# Side-chain swaps in a minibinder against polynucleotide kinase

The binder covers a largely helical surface on polynucleotide kinase from an unclassified Emalynvirus, where exposed tyrosines and isoleucines lie among charged and polar side chains. The starting design is a 65-residue minibinder. All structures and outcomes described here come from computation, and none from experiment.

Target sequence: MSIIIEGPDGAGKTSLINQLHRDIPSLRLHQRFVEPQTGRKDPKTLFNHVYSDDLLGNRRVIYDRHPCISEYIYSHVLDRPIADRFISLGAYEMQRRLYSSTHVVFCLPPFDVVQSCVGAEDQMAGVEGNIDRLYRAYEIRAVQYMGPSHIYDWTENNAYQHLLSSLKGYVAHVA

Starting binder sequence: MTVYEMFEKLYEKLKKEGKEYSAEELKEIAKKVAEKNKEFYESQGFTKEQFFEYLIMMLLLKFLA

The two are predicted to dock like this:
Amino acid sequence: MSIIIEGPDGAGKTSLINQLHRDIPSLRLHQRFVEPQTGRKDPKTLFNHVYSDDLLGNRRVIYDRHPCISEYIYSHVLDRPIADRFISLGAYEMQRRLYSSTHVVFCLPPFDVVQSCVGAEDQMAGVEGNIDRLYRAYEIRAVQYMGPSHIYDWTENNAYQHLLSSLKGYVAHVA
Amino acid sequence: MTVYEMFEKLYEKLKKEGKEYSAEELKEIAKKVAEKNKEFYESQGFTKEQFFEYLIMMLLLKFLA
Repeated sequence: MSIIIEGPDGAGKTSLINQLHRDIPSLRLHQRFVEPQTGRKDPKTLFNHVYSDDLLGNRRVIYDRHPCISEYIYSHVLDRPIADRFISLGAYEMQRRLYSSTHVVFCLPPFDVVQSCVGAEDQMAGVEGNIDRLYRAYEIRAVQYMGPSHIYDWTENNAYQHLLSSLKGYVAHVA
Repeated sequence: MTVYEMFEKLYEKLKKEGKEYSAEELKEIAKKVAEKNKEFYESQGFTKEQFFEYLIMMLLLKFLA
């Protein structure tokens, strides 16, 4: 089983990914990909990596976002076309496997924390003006997500240590 | 017809009616659609639960986010 780190911009995903990689050194970081034309993560490459890892039995990977979560959210909120591969048979097959092959961590500290962090850095066009809608979409998805998941708020007391303990047990059961 | 295309038809029908929907109303719609479309979602390789989850995800996103 692999770990997917999801959440809006400014939610502390990068810090969490780095902490988990340090504290569970058997986890392999997925290399970050962006589309050359837009600077956005390349959902085709991420899709292919998750699919290939599942077929090859590769486990213990940390992914920064998943296209079956992020692509729907960002395409809707930022009013951008959804890529054809996400209406393919392969995308539906990946969605069906998500619950059996991954554990998702939804990074959702309080909205005012996220809004403050996004406003402090340059962001891709449209994110700053839509951060409330992005956050709302992730809240909705996290509450309705029916697979193995955690909602992670780094501002809560002992939140990281509780998450780390749960994920260590989860990674140890990889079959 | 794909699950995405079927969803798009559902979305356009609901949007045309012009009503605001609560999360609970959208979940009930997804439940009814899943209950009535067994042959369709099975032809696409989905279980009822997977199809229901897909519909909820998309409806909540399109109407509430």

Each mutant is made from the best design so far and compared with it. Swaps always refer to the binder.

## The surface around target Tyr92 and Arg96

Predicted affinity for the p.Tyr4Asp and p.Tyr54His double mutant stays about the same. In binder helix 1, Asp4 gives up the tyrosine's contact with target Ile82 but adds a hydrogen bond to target Tyr92. In helix 4, His54 stays against target Tyr92 and trades Gln95 for Tyr72. Gains and losses may cancel, and neither swap is kept.

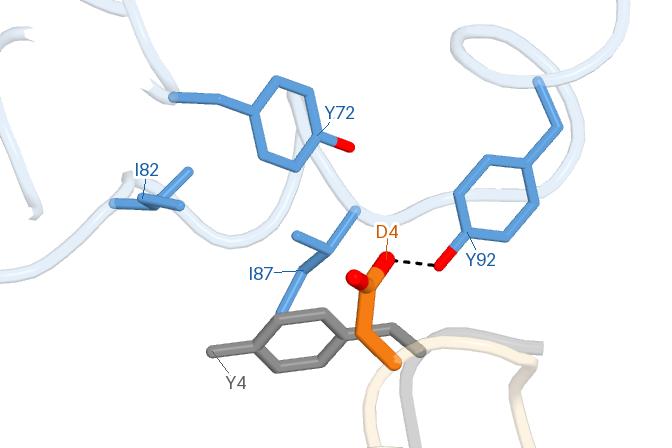
The p.Tyr4Asp swap, with the old side chain gray, the new one orange, and target Tyr72, Ile82, Ile87 and Tyr92 blue. These views use one predicted model apiece and draw its polar contacts as dashes; the text counts only contacts that most of the models share.

With p.Tyr54Ala, modelled binding to the target drops. The swap removes a ring that rests against target Tyr92 and Gln95, and the mutant cannot be placed reliably on the target. The starting design stands.

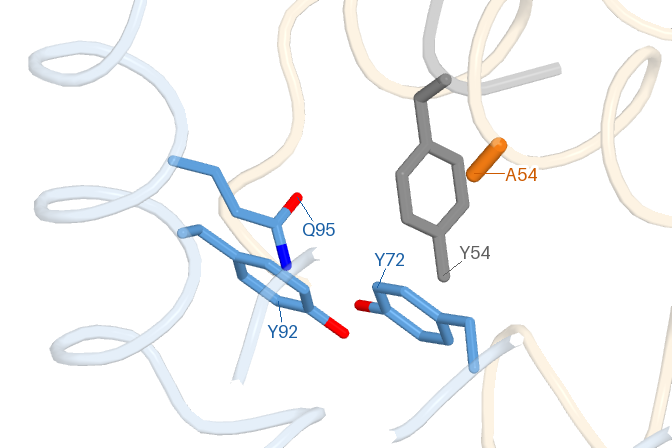
The p.Tyr54Ala swap with target Tyr72, Tyr92 and Gln95.

In the complex, p.Gln50Met is predicted to enhance affinity. Both side chains reach from helix 4 to target Arg96, so the partner is unchanged, but methionine may better suit the nonpolar stem of the arginine. Met50 is carried forward.

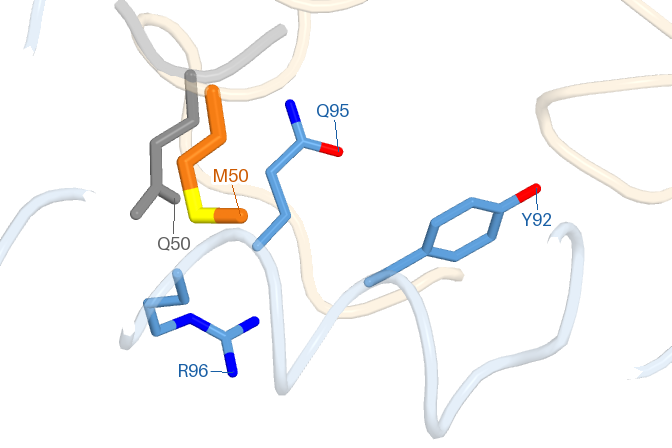
The p.Gln50Met swap with target Tyr92, Gln95 and Arg96.

## Binder helix 4 and the C-terminus

For p.Glu53Tyr, the computed verdict on binding is unfavorable. Binder Glu53 forms a salt bridge with target Arg141 and hydrogen bonds with Tyr99 and Gln144. Tyrosine still lies against target Tyr99 and Met146 but makes none of these polar links, and binder Ile56 loses touch with target Gln144. The acidic group appears useful here, and Glu53 stays.

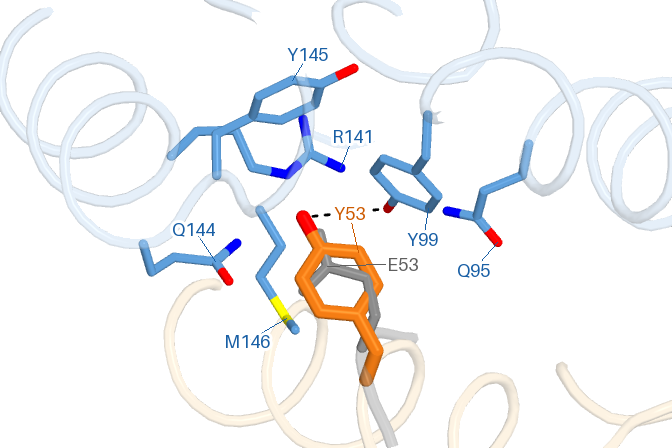
The p.Glu53Tyr swap with target Tyr99, Arg141, Gln144 and Met146.

Predicted affinity for the p.Ala65Leu mutant goes down sharply. The binder's terminal alanine sits against target Ala137, and its backbone hydrogen-bonds to target Arg133. Leucine yields no dependable bound structure, perhaps for lack of room, and is discarded.

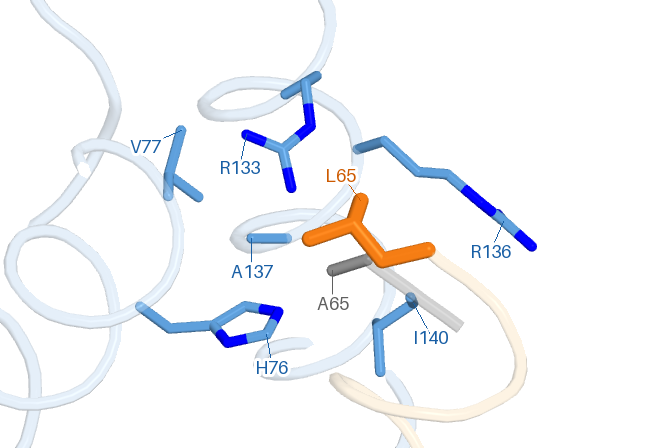
The p.Ala65Leu swap with target Arg133, Arg136 and Ala137.

With p.Leu61Tyr, binding drops, according to the model. Binder Leu61 nestles among target Tyr72, Ile73 and His76, with a backbone hydrogen bond to the histidine. The mutant's placement is uncertain, but a longer, rigid ring plausibly fits this niche less well. Leu61 is retained.

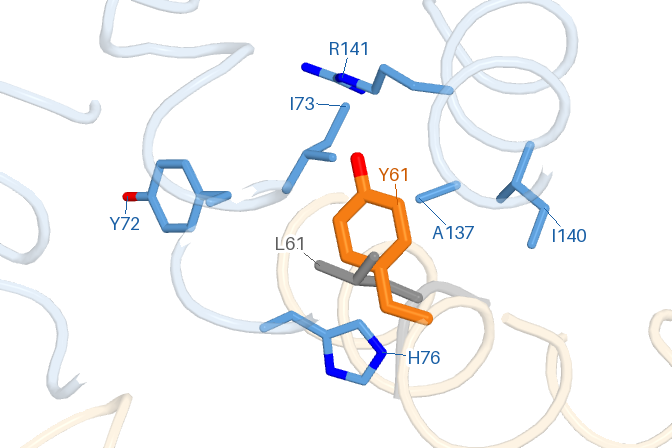
The p.Leu61Tyr swap with target Tyr72, Ile73 and His76.

The p.Tyr54Asn swap is computed to reduce affinity. In the best design so far, which carries Met50, binder Tyr54 leans on target Tyr72. Asparagine gives no trustworthy complex and is not kept; its polar amide may be a poor neighbor for the target's aromatic rings.

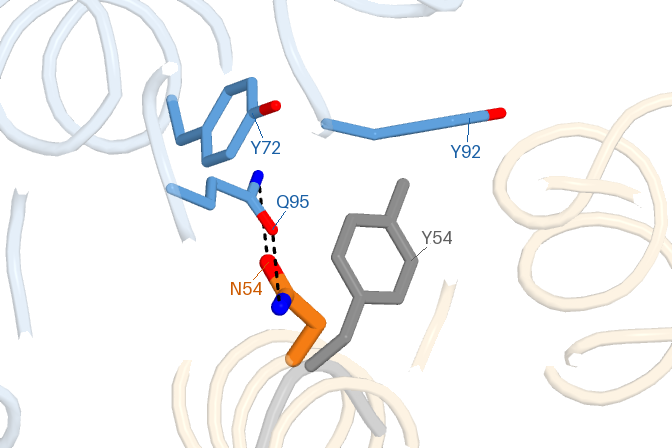
The p.Tyr54Asn swap with target Tyr72, Tyr92 and Gln95.

For p.Met50Glu together with p.Ile56His, the predicted verdict on binding is neutral. Binder Glu50 remains against target Arg96 and adds a salt bridge to it, while His56 meets target Gln144 as isoleucine does. The new charge pair brings no net gain, though one swap could mask the other. Neither is adopted.

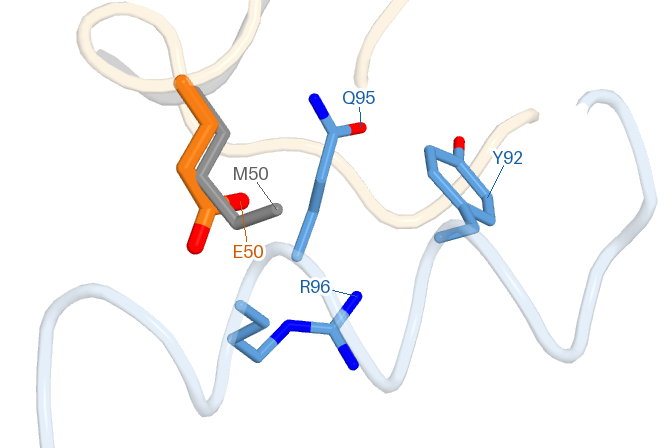
The p.Met50Glu swap with target Tyr92, Gln95 and Arg96.

Predicted affinity for the p.Glu53His mutant goes down, and no reliable binding arrangement emerges. Like tyrosine, histidine lacks the negative charge that pairs with target Arg141, which again suggests a preference for an acid. The binder keeps Glu53.

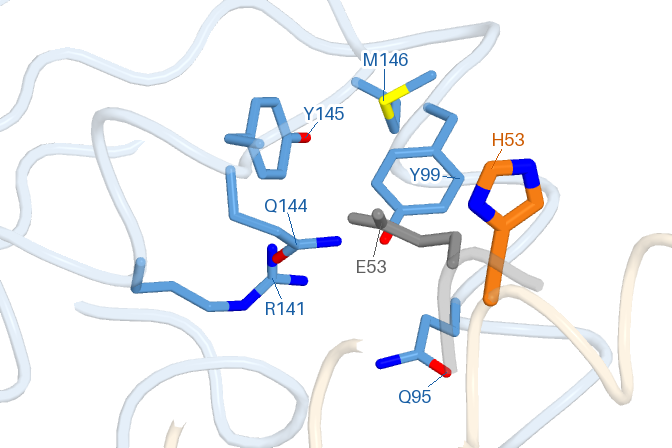
The p.Glu53His swap with target Tyr99, Arg141 and Gln144.

## The patch around target Leu89 and Tyr92

When p.Tyr54Ala is tried on the design carrying Met50, modelled binding rises. Binder Ala54 touches target Tyr92 in place of Tyr72, Met50 now also reaches target Tyr92 and Glu93, and binder Phe46 gains target Leu89. The gain comes even though binder Glu53 loses its links to target Arg141 and Gln144, and binder Tyr4 its backbone hydrogen bond to target Tyr92.

The same swap is unfavorable alongside Gln50, so its effect depends on that neighbor. Removing the ring may pay only when a nonpolar side chain at position 50 can settle against target Tyr92. Ala54 is carried forward.

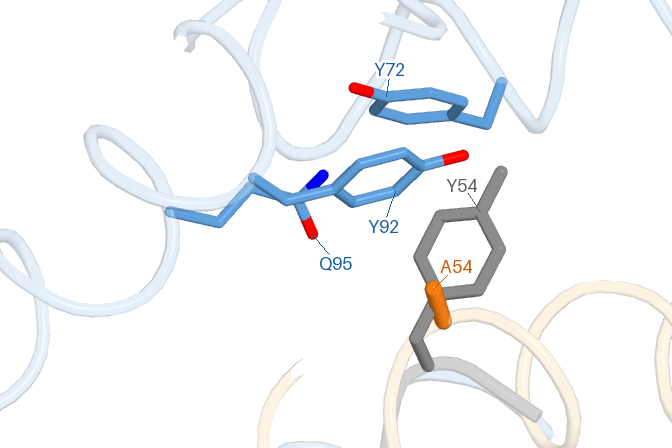
The p.Tyr54Ala swap with target Tyr72, Tyr92 and Gln95.

In the complex, p.Met50Leu is a predicted affinity-enhancing change. Leucine keeps the same target partners, Tyr92, Glu93 and Arg96. Elsewhere, binder Leu64 gains target Ile140, while Glu53 loses its hydrogen bond to target Tyr99 and its contact with Met146. These shifts give no clear explanation, though the less flexible leucine may cost less to hold in place. Leu50 joins the best design so far.

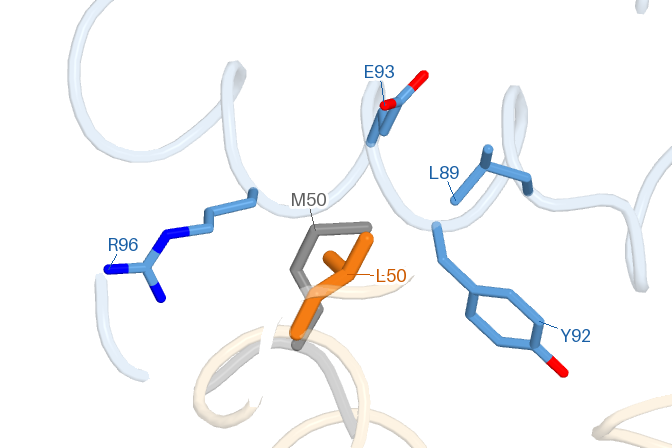
The p.Met50Leu swap with target Leu89, Tyr92, Glu93 and Arg96.

For p.Phe46Leu, the computed verdict on binding is strongly unfavorable. Phe46 extends from a binder loop onto target Leu89 and Tyr92. The mutant has no convincing placement, suggesting that a smaller aliphatic group cannot replace the broad ring. Phe46 stays.

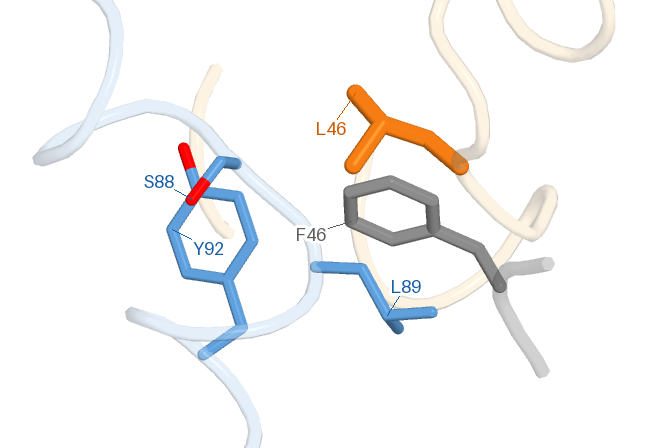
The p.Phe46Leu swap with target Ser88, Leu89 and Tyr92.

Predicted affinity for the p.Gln44Lys mutant goes down. Either side chain, in binder helix 3, only grazes target Leu89, so the contacts do not explain the loss. The swap is dropped.

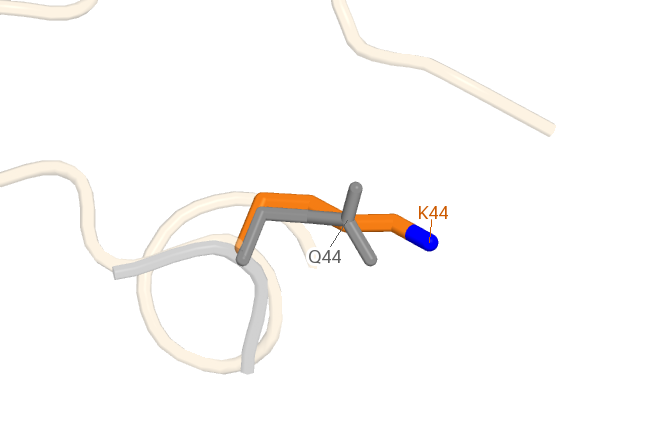
The p.Gln44Lys swap, with no target residue near enough to be drawn.

With p.Phe46Leu and p.Leu50Met combined, modelled binding drops steeply. Both positions normally meet target Tyr92, and the mutant gives no reliable complex. This agrees with the separate comparisons, which favor Phe46 and Leu50, and both residues remain.

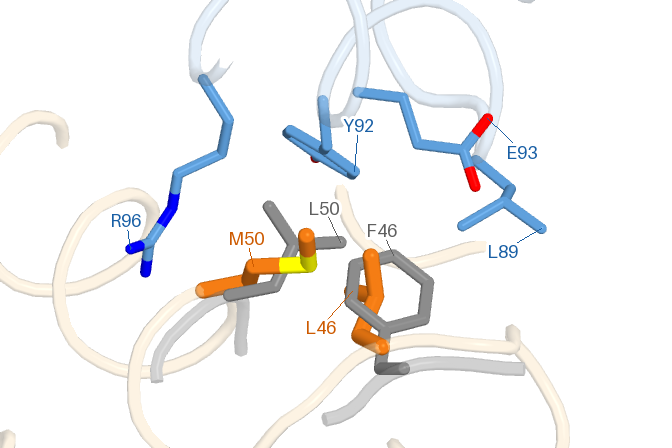
The p.Leu50Met and p.Phe46Leu swaps with target Leu89, Tyr92, Glu93 and Arg96.

## The target loop at Asp84 and the binder's two ends

Together, p.Tyr4Arg and p.Gln44Asn are predicted to enhance affinity. Binder Tyr4 rests on target Ile87; Arg4 keeps that contact, hydrogen-bonds to the backbone of target Ile82 and forms a salt bridge with Asp84. Binder Val3, Met57 and Leu61 gain contact with target Ile87, Tyr92 and His76, respectively, although Leu61 leaves target Ala137. Binder Asn44 still only brushes target Leu89. Arginine is the likelier contributor, but this mutant alone cannot separate the swaps. Both are carried forward.

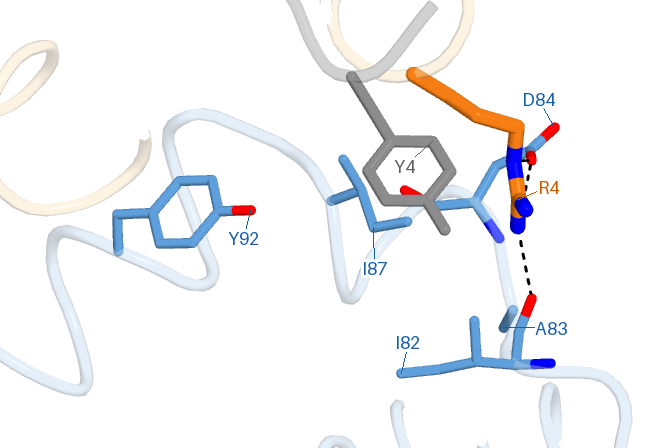
The p.Tyr4Arg swap with target Ile82, Asp84 and Ile87.

For p.Val3Glu with p.Ala65Trp, the predicted verdict on binding is strongly unfavorable, and the bound arrangement is uncertain. One swap puts a charge where valine meets target Ile87, and the other puts a bulky ring where alanine meets target Ala137. The latter echoes the result with leucine, but either could be responsible. Neither is kept.

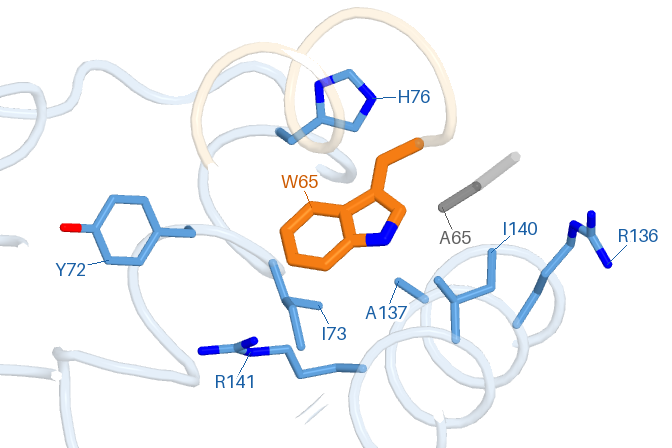
The p.Ala65Trp swap with target His76, Arg136, Ala137 and Ile140.

Predicted affinity for the p.Arg4Tyr mutant goes down sharply. Tyrosine lies against target Ile82 and Ile87 but forfeits the salt bridge to Asp84 and the hydrogen bond to the loop backbone. The contacts recently gained by binder Val3, Met57 and Leu61 also disappear. Because Asn44 is still present, this reversal isolates the value of Arg4, which is retained.

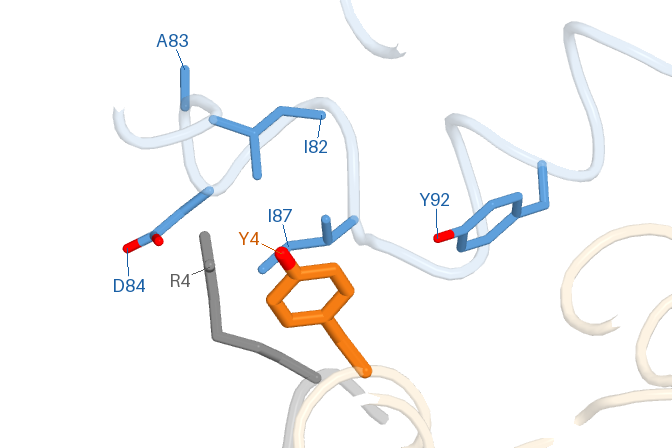
The p.Arg4Tyr swap with target Ile82, Asp84 and Ile87.

With p.Arg4His and p.Ala65Pro, binding drops steeply, according to the model. Binder His4 touches target Ile87 without arginine's polar links to the loop. Pro65 only skims target Arg133 and Arg136, losing alanine's backbone hydrogen bond and its contact with target Ala137. Binder Val3, Met57 and Leu61 also lose contacts. Both ends appear to loosen, so the loss cannot be assigned to one swap, and both are discarded.

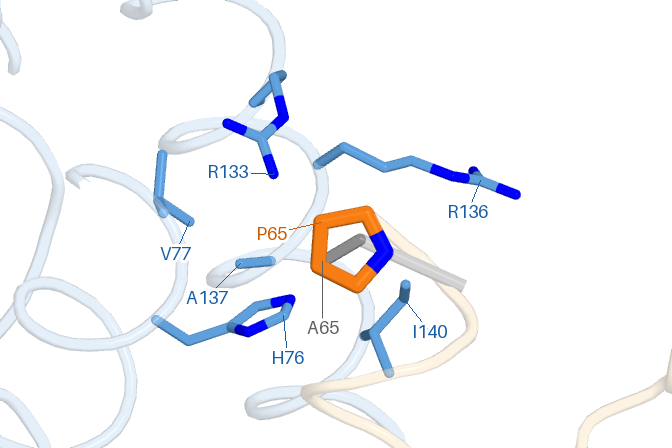
The p.Ala65Pro swap with target Arg133, Arg136 and Ala137.

## The whole interface

The best design overall carries p.Tyr4Arg, p.Gln44Asn, p.Gln50Leu and p.Tyr54Ala. It is predicted to bind far better than the starting design, and its interface is modelled with confidence.

Final binder sequence: MTVREMFEKLYEKLKKEGKEYSAEELKEIAKKVAEKNKEFYESNGFTKELFFEALIMMLLLKFLA

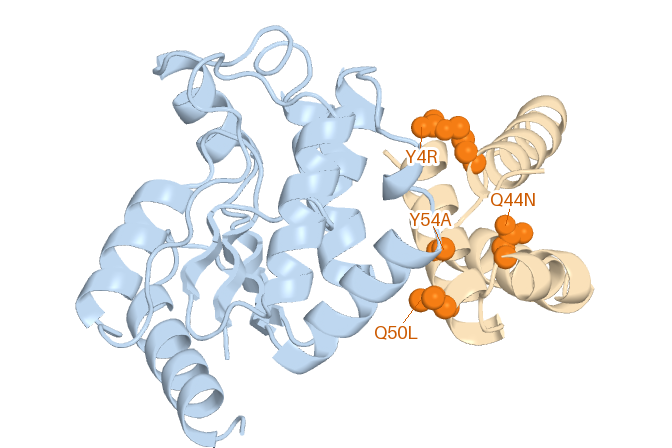
The final complex, with the target pale blue, the binder pale orange and the side chains that differ from the start as orange spheres.

The predictions favor a binder that surrounds target Tyr92 with nonpolar side chains, here Phe7, Phe46, Leu50, Ala54 and Met57. Position 46 prefers its aromatic ring to leucine, and position 50 does best with leucine. Alanine at 54 helps once position 50 is nonpolar, so these sites are best chosen together. Farther along helix 4, binder Leu60 and Leu64 cover target Ile140, and Leu61 fits against target Tyr72, Ile73 and His76.

Around this core, the predictions favor complementary charges. Arginine at binder position 4 engages target Asp84 and the nearby loop backbone, while Val3 covers target Ile87. Glutamate is preferred at binder position 53, although its target partner shifts from Arg141 to Arg96 in the final model. A small alanine at 65 suits the approach to target Arg133 and Ala137. The changes to avoid in the binder are added bulk at 61 or 65, tyrosine or histidine at 53, asparagine at 54, lysine at 44, and the loss of Phe46 or Arg4.